# Minibinder design against ApaG

The target was Protein ApaG from Spermatophyta, possibly a single domain of it.

Target sequence: MDAASYRDELNNIAPHSLLKCCSDATTLGIRVQVRSVYIEGRSQPSKGLYFFAYRIRITNNSDHPVQLLRRHWIITDANGRTENVWGIGVVGEQPLILPGNSFEYSSACPLNTPNGRMEGDYEMIHFERVGSRSFNVAIAPFSLSLLGDDEGCVI

Starting binder: MKRIRIEEKVLKFPVKTKKGTKKLIVRILRLFSIKNYFIVQPLGSPPDLATLENFKEVLREEGVSEEDVERVEKELIEYLKENYPEYLN

A model of the two together, with the target as the first chain:
Amino acid sequence: MDAASYRDELNNIAPHSLLKCCSDATTLGIRVQVRSVYIEGRSQPSKGLYFFAYRIRITNNSDHPVQLLRRHWIITDANGRTENVWGIGVVGEQPLILPGNSFEYSSACPLNTPNGRMEGDYEMIHFERVGSRSFNVAIAPFSLSLLGDDEGCVI
Amino acid sequence: MKRIRIEEKVLKFPVKTKKGTKKLIVRILRLFSIKNYFIVQPLGSPPDLATLENFKEVLREEGVSEEDVERVEKELIEYLKENYPEYLN
């Protein structure tokens, strides 16, 4: 993190510099909770390599079984560069989540900067409904930070 | 608008560990021009990060048998030669 980002925080410029390392959002009864953490033991700051892990809990509070089909991540580094990642499922799975159940997983995000942010969505479908259309479930924005926000995140 | 679409590739390798045969997941994902790294995990474990240089060491830390460490590296390199040759430079 450069000195300009620190000064912006001190000068109360743009609240996005205060984005937590966690997020929580519900779409159509599907709750997505995320928490990120810096992984020092796998990072190489001298080579500009910063690794973050994140944990996600997806809770189905709807009345229907849902299946996660695809994910979309929007990842932004400290230089404002943004990349979009698309993938089938999560961690090699397309989990079926029954009403009242949760699915949890962890993954990682490398950056060239000591902070950044992630947001995105999951594409899901109602399982067992013939002709069902897919729908998107939001993953609310959260920060990836060396400094962390460890006390405000519950997952 | 400079919008870059990145698709993750997921490789699955059966491997023997002290706790039995597991499915090792190796994910190939390039972000922000960071290349030559892989996200490695057994199913249901926290992810680990590897490069080609330390790939075998990371697999050993995950408890993969030495025979399968050598086999998986060989198979990964053959996949990269055909699909991502820039990872081998």

All structures here were modelled, and every effect on binding was predicted from those models rather than measured.

## 1. R27I and Y37P

On the binder's second strand, Arg27 hydrogen-bonded to target Ser107 and lay near the like-charged Arg71; on its third, Tyr37 packed against target Pro110. Replacing both was predicted to be neutral. Ile27 only grazed Ser107 and Pro37 had no lasting contact, but binder Ile39 reached target Ala108. Reduced charge repulsion may have offset the losses. The starting design remained the running best.

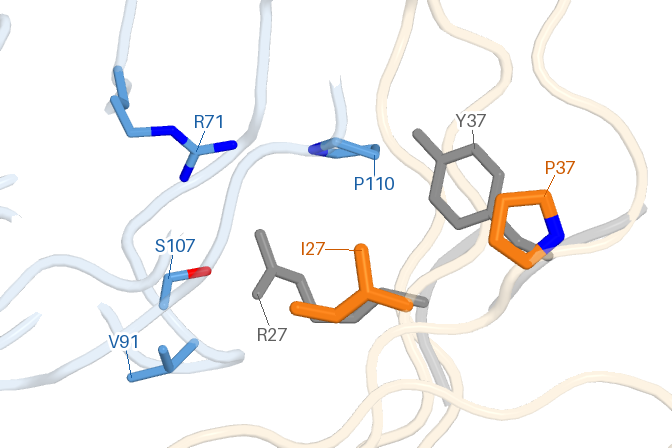
R27I and Y37P near target Arg71, Val91, Ser107 and Pro110, with old side chains gray, new ones orange and target residues blue. Each close-up shows one of several predicted models, with close polar atoms joined by dashes; a bond that most other predictions lack is treated as absent in the text.

## 2. D48Y

Binder Asp48, in the fourth strand, lay against target Arg42 and formed a salt bridge with it. The mutant ranked about level with the running best and was not kept. Tyr48 packed on Arg42 and hydrogen-bonded to it, apparently an adequate substitute for the charge pair.

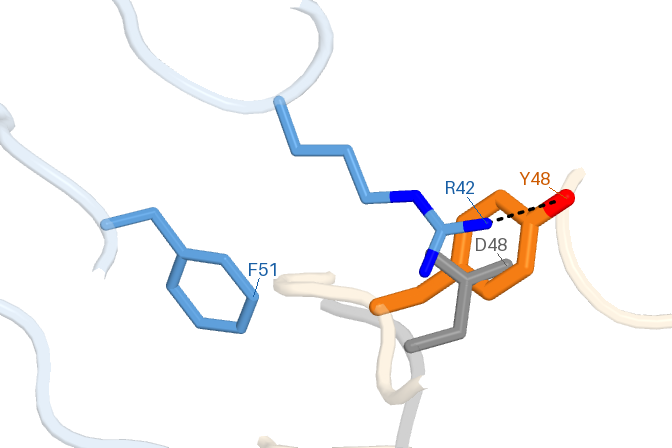
D48Y beside target Arg42 and Phe51.

## 3. F32K and I34G

These replacements shared a binder loop. Phe32 nestled among target Ile75, Thr76, Asp77, Arg81, Thr82, Glu83 and Leu111, while Ile34 touched target Leu49, Pro110, Leu111 and Asn112. The mutant scored far below the running best and could not be placed reliably on the target. The loop had probably lost a hydrophobic anchor, though the two effects could not be separated.

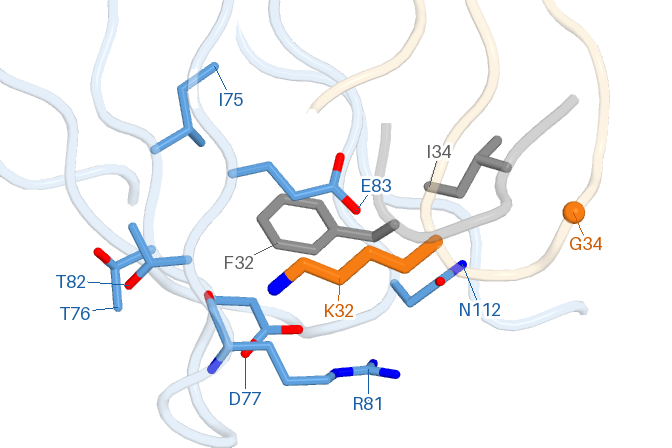
F32K and I34G laid onto the earlier design's pose, near target Ile75, Arg81, Glu83 and Asn112.

## 4. S33R and L49Q

Binder Ser33, in the same loop, had no persistent target contact, and binder Leu49, in the fourth strand, rested on target Phe51. The pair was predicted to be deleterious and was dropped. Arg33 found no partner, while Gln49 still touched Phe51. A polar amide may suit that aromatic surface poorly, but either replacement could have been responsible.

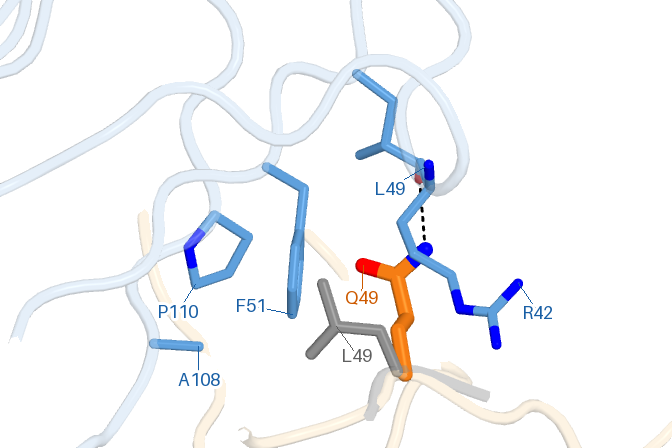
L49Q near target Arg42, Leu49, Phe51 and Pro110.

## 5. L31Y and L49Q

Binder loop residue Leu31 packed against target Ile75, Glu83 and Pro110, and binder Leu49 against Phe51. This mutant came out behind in the prediction. Tyr31 traded Glu83 for target Val85 and Cys109, Gln49 added target Arg42, and binder Ile6 lost its backbone hydrogen bond to target Trp86. Its recurrence made L49Q a suspect, although a hydroxyl among hydrophobic residues could also have been costly.

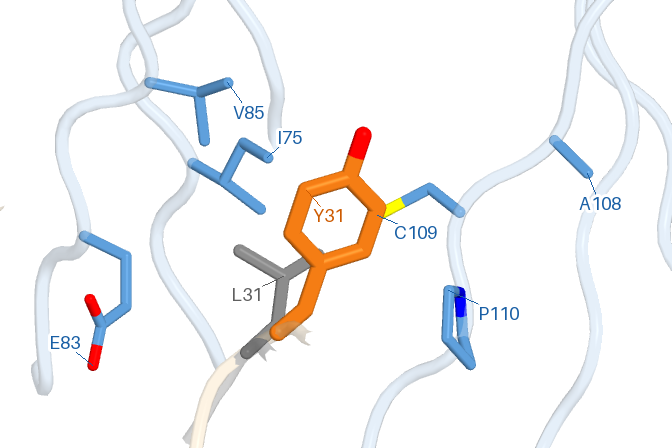
L31Y among target Ile75, Val85, Cys109 and Pro110.

## 6. L49A

Binder Leu49, the contact for target Phe51, was replaced on its own. The prediction was essentially unchanged, and the running best stood. Ala49 still reached Phe51, suggesting that a small nonpolar side chain was enough.

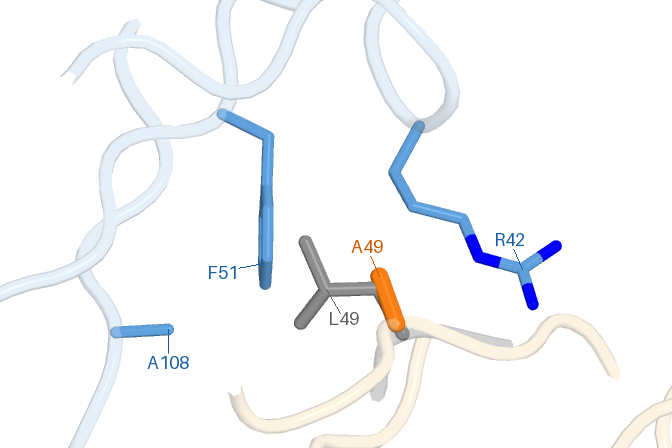
L49A near target Arg42, Phe51 and Ala108.

## 7. F32I

The ring of binder Phe32 filled the site between target Ile75, Arg81, Glu83 and Leu111, and its backbone hydrogen-bonded to Glu83. The mutant ranked lower than the running best. Ile32 kept that bond but packed only on Glu83. Hydrophobicity alone seemed insufficient, as the shorter, branched side chain did not span the site.

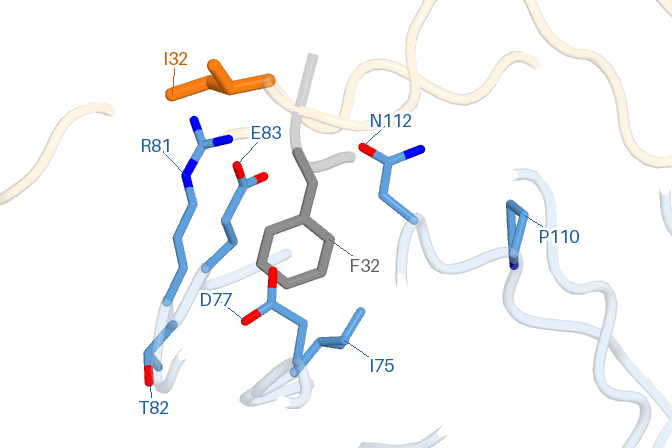
F32I near target Ile75, Asp77, Arg81 and Glu83.

## 8. S33V and P47S

Binder Ser33 had no stable partner, whereas binder Pro47, also in a loop, lay along target strand residues Ser106, Ser107 and Ala108. The mutant scored below the running best. Val33 merely brushed the target, and Ser47 hydrogen-bonded to the Ser106 backbone but packed only on Ser107. Binder Ile6 also lost its backbone bond to target Asn84. Losing proline's rigidity and packing may have mattered, though neither replacement was tested alone.

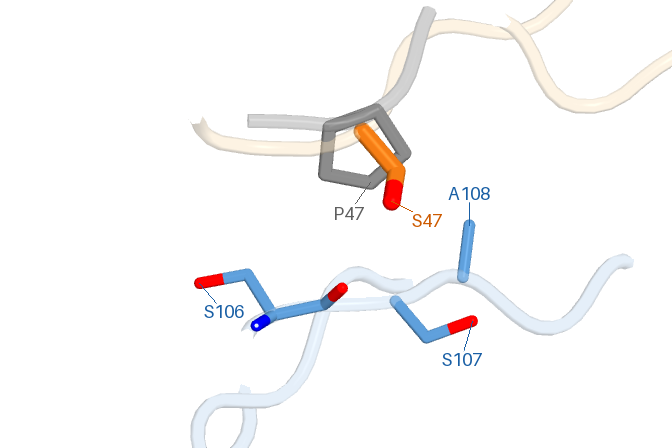
P47S against target Ser106, Ser107 and Ala108.

## 9. I25V

Binder Ile25, in the second strand, made no consistent contact with the target. Its replacement was predicted to be strongly beneficial, and the mutant became the running best. Val25 packed on target Val91, binder Arg27 gained a hydrogen bond to the target Ala108 backbone, and binder Leu29 and Tyr37 shifted onto target Pro110 and Leu49, respectively. Removing a methyl group may have let the strand seat more closely while preserving its beta branching.

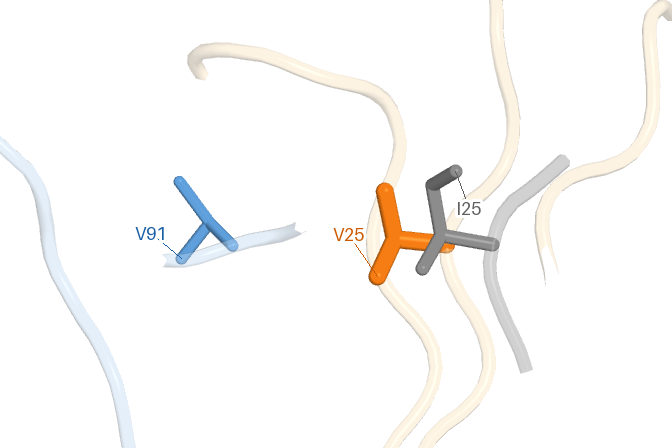
I25V next to target Val91.

## 10. I6N and I34E

Binder Ile6, near the N-terminus, packed on target Glu83 and Val85 and made backbone hydrogen bonds with Asn84 and Trp86. Binder Ile34 covered target Leu49, Pro110, Leu111 and Asn112. Together the replacements ranked lower than the running best. Asn6 hydrogen-bonded to Glu83 but lost the Asn84 bond, and Glu34 abandoned its patch for a salt bridge with target Arg81. The lost hydrophobic cover was a plausible cause.

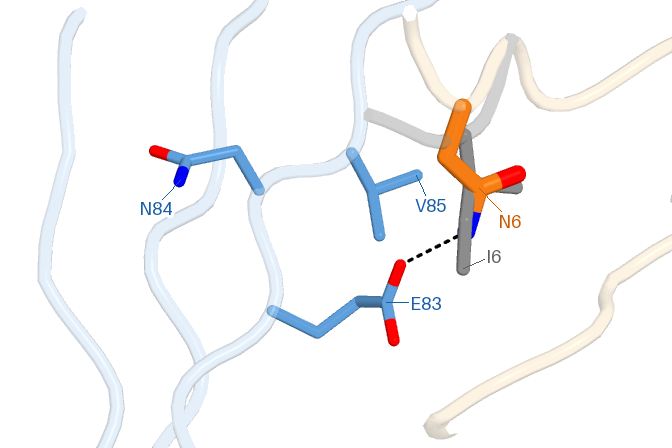
I6N beside target Glu83, Asn84 and Val85.

## 11. L31F

Binder Leu31 touched target Ile75, Glu83 and Pro110. The replacement was predicted to be neutral and was not carried forward. Phe31 exchanged Pro110 for target Val85 and Cys109, so the site appeared to accept a larger hydrophobe without rewarding it.

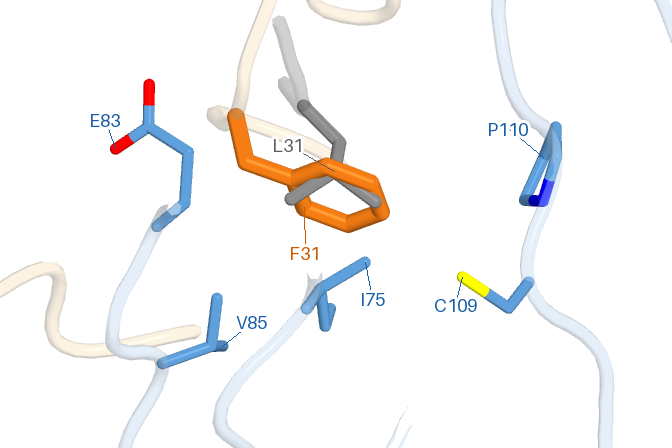
L31F among target Ile75, Glu83, Val85, Cys109 and Pro110.

## 12. I34E and Y37H

Binder Ile34 sat on the patch around target Pro110 and Leu111, and both it and binder Tyr37 touched target Leu49. The mutant came out far behind in the prediction. His37 retained Leu49, but Glu34 had no stable contact, and binder Arg27 lost its bond to target Ala108. The contacts again pointed to position 34, without clearing Y37H.

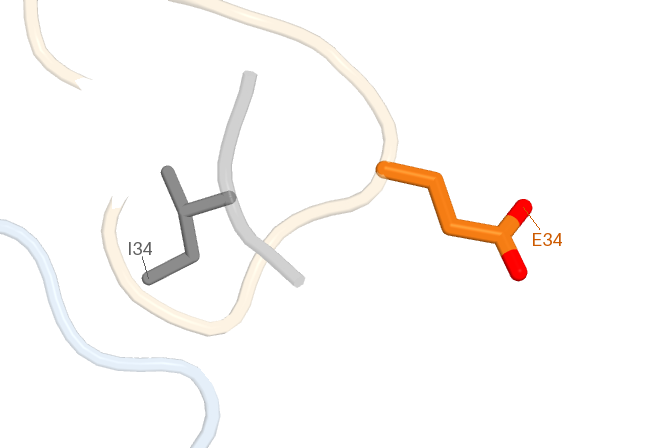
I34E with the old binder laid onto the new pose, where no target residue was close enough to draw.

## 13. R27K

Binder Arg27 hydrogen-bonded to target Ser107 and the Ala108 backbone, close to Arg71. The mutant scored about the same as the running best, which was retained. Lys27 kept the Ser107 bond and the nearby like charge but not the Ala108 bond, which therefore seemed dispensable.

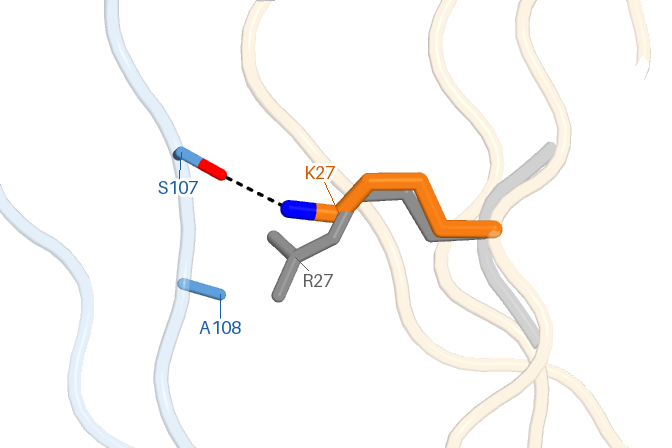
R27K beside target Ser107 and Ala108.

## 14. Y37F and D48I

Binder Tyr37 leaned on target Leu49, and binder Asp48 paired with target Arg42. The combination was predicted to be strongly deleterious. Phe37 moved to target Pro110, Ile48 scarcely reached Arg42, and binder Val25 lost target Val91. Unlike aspartate or tyrosine, isoleucine cannot hydrogen-bond through its side chain, which might explain the drop, but Y37F could have contributed.

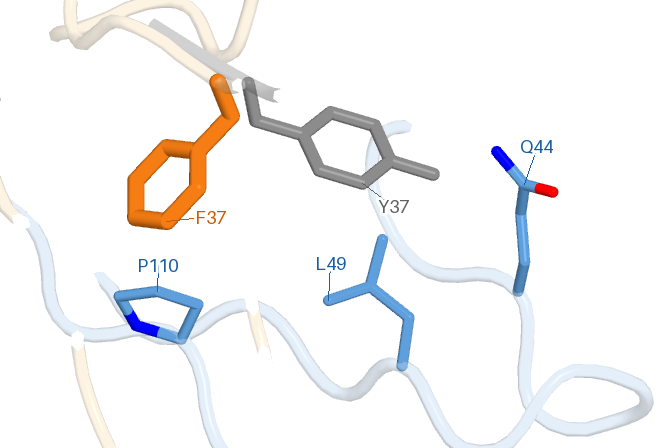
Y37F near target Gln44, Leu49 and Pro110.

## 15. I34E

Binder Ile34, which packed on target Leu49, Pro110, Leu111 and Asn112, was replaced alone. The mutant ranked far lower than the running best. Glu34 formed a salt bridge with target Arg81 but kept only Asn112 of its old partners, and binder Phe32 lost Leu111. An exposed charge pair apparently could not make up for the hydrophobic packing.

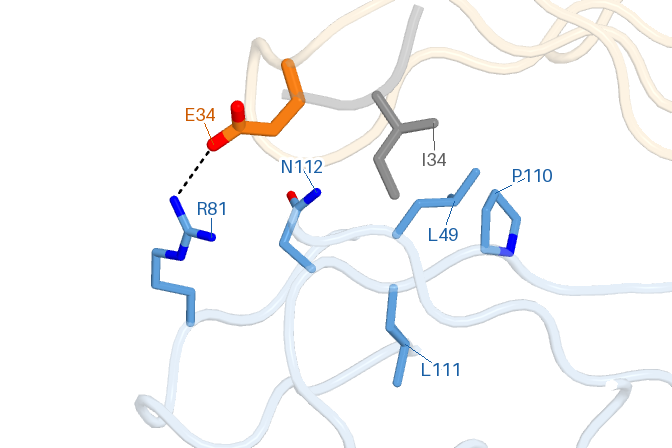
I34E near target Leu49, Arg81, Pro110, Leu111 and Asn112.

## 16. F32H

In the running best, binder Phe32 contacted target Ile75, Asp77, Arg81, Glu83 and Leu111. This mutant scored far below it. His32 preserved only the backbone hydrogen bond to Glu83. Taken with F32I, this suggested that the site needed a ring both large and nonpolar.

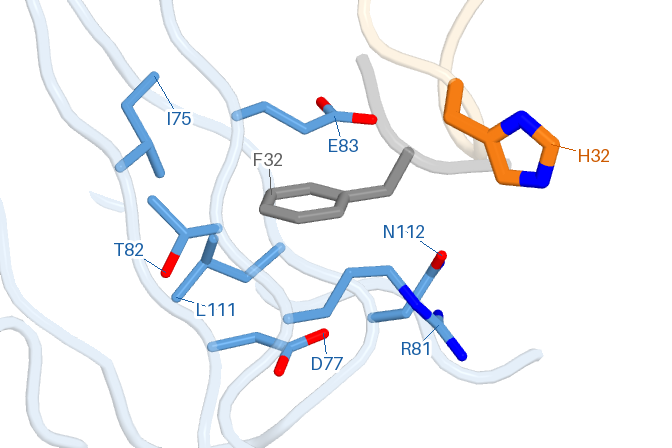
F32H near target Ile75, Asp77, Arg81, Glu83 and Leu111.

## 17. I6N and P42F

Binder Ile6 packed on target Glu83 and Val85 and paired with the Asn84 and Trp86 backbones; binder loop residue Pro42 had no lasting target contact. The mutant came out ahead in the prediction and became the running best. Asn6 hydrogen-bonded to Glu83 and kept the Trp86 bond, while Phe42 stayed off the target. Binder Lys23 gained a salt bridge to target Glu93, and binder Gln41 and Leu43 reached target Val91 and Phe103, respectively. Removing the proline may have let its neighbors settle, and Asn6 may have helped, but neither effect was isolated.

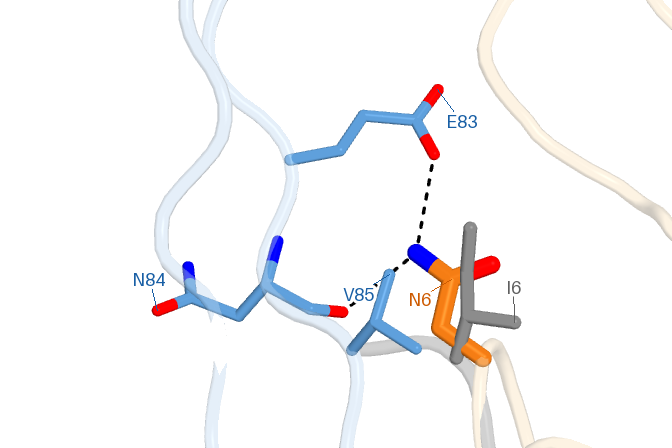
I6N alongside target Glu83, Asn84 and Val85.

## The final design and the target's preferences

The best design overall carried I6N, I25V and P42F. It ranked far higher than the start, with a confidently predicted interface.

Final binder: MKRIRNEEKVLKFPVKTKKGTKKLVVRILRLFSIKNYFIVQFLGSPPDLATLENFKEVLREEGVSEEDVERVEKELIEYLKENYPEYLN

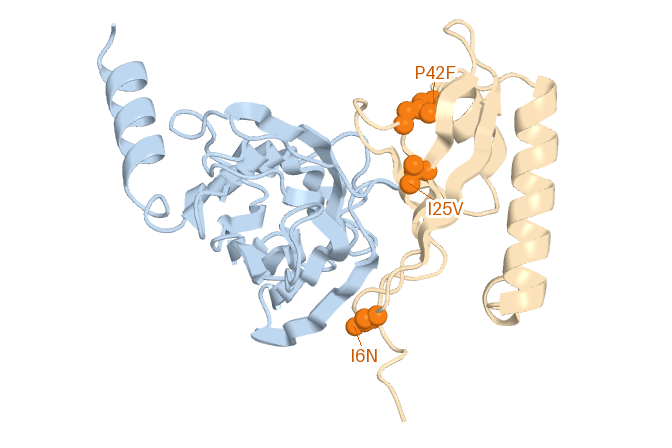
The final complex, with the target pale blue, the binder pale orange and side chains differing from the start as orange spheres.

The predictions favored a hydrophobic binder loop, with phenylalanine at 32 between target Ile75, Arg81 and Leu111, and isoleucine at 34 over target Leu49 and Pro110. Valine at binder position 25, facing target Val91, was the clearest single gain. Asn6 and Phe42 were favored as a pair, with the binder's N-terminal backbone bonded to target Trp86.

Elsewhere the binder had more latitude: leucine or phenylalanine at 31, arginine or lysine at 27, leucine or alanine at 49, and aspartate or tyrosine at 48, both able to hydrogen-bond to target Arg42.

The predictions argued against smaller or more polar residues at 32 and against glutamate at 34, even when it formed a salt bridge. Ser47, Ile48 and Gln49 in the binder also warranted caution, though they appeared only in double mutants.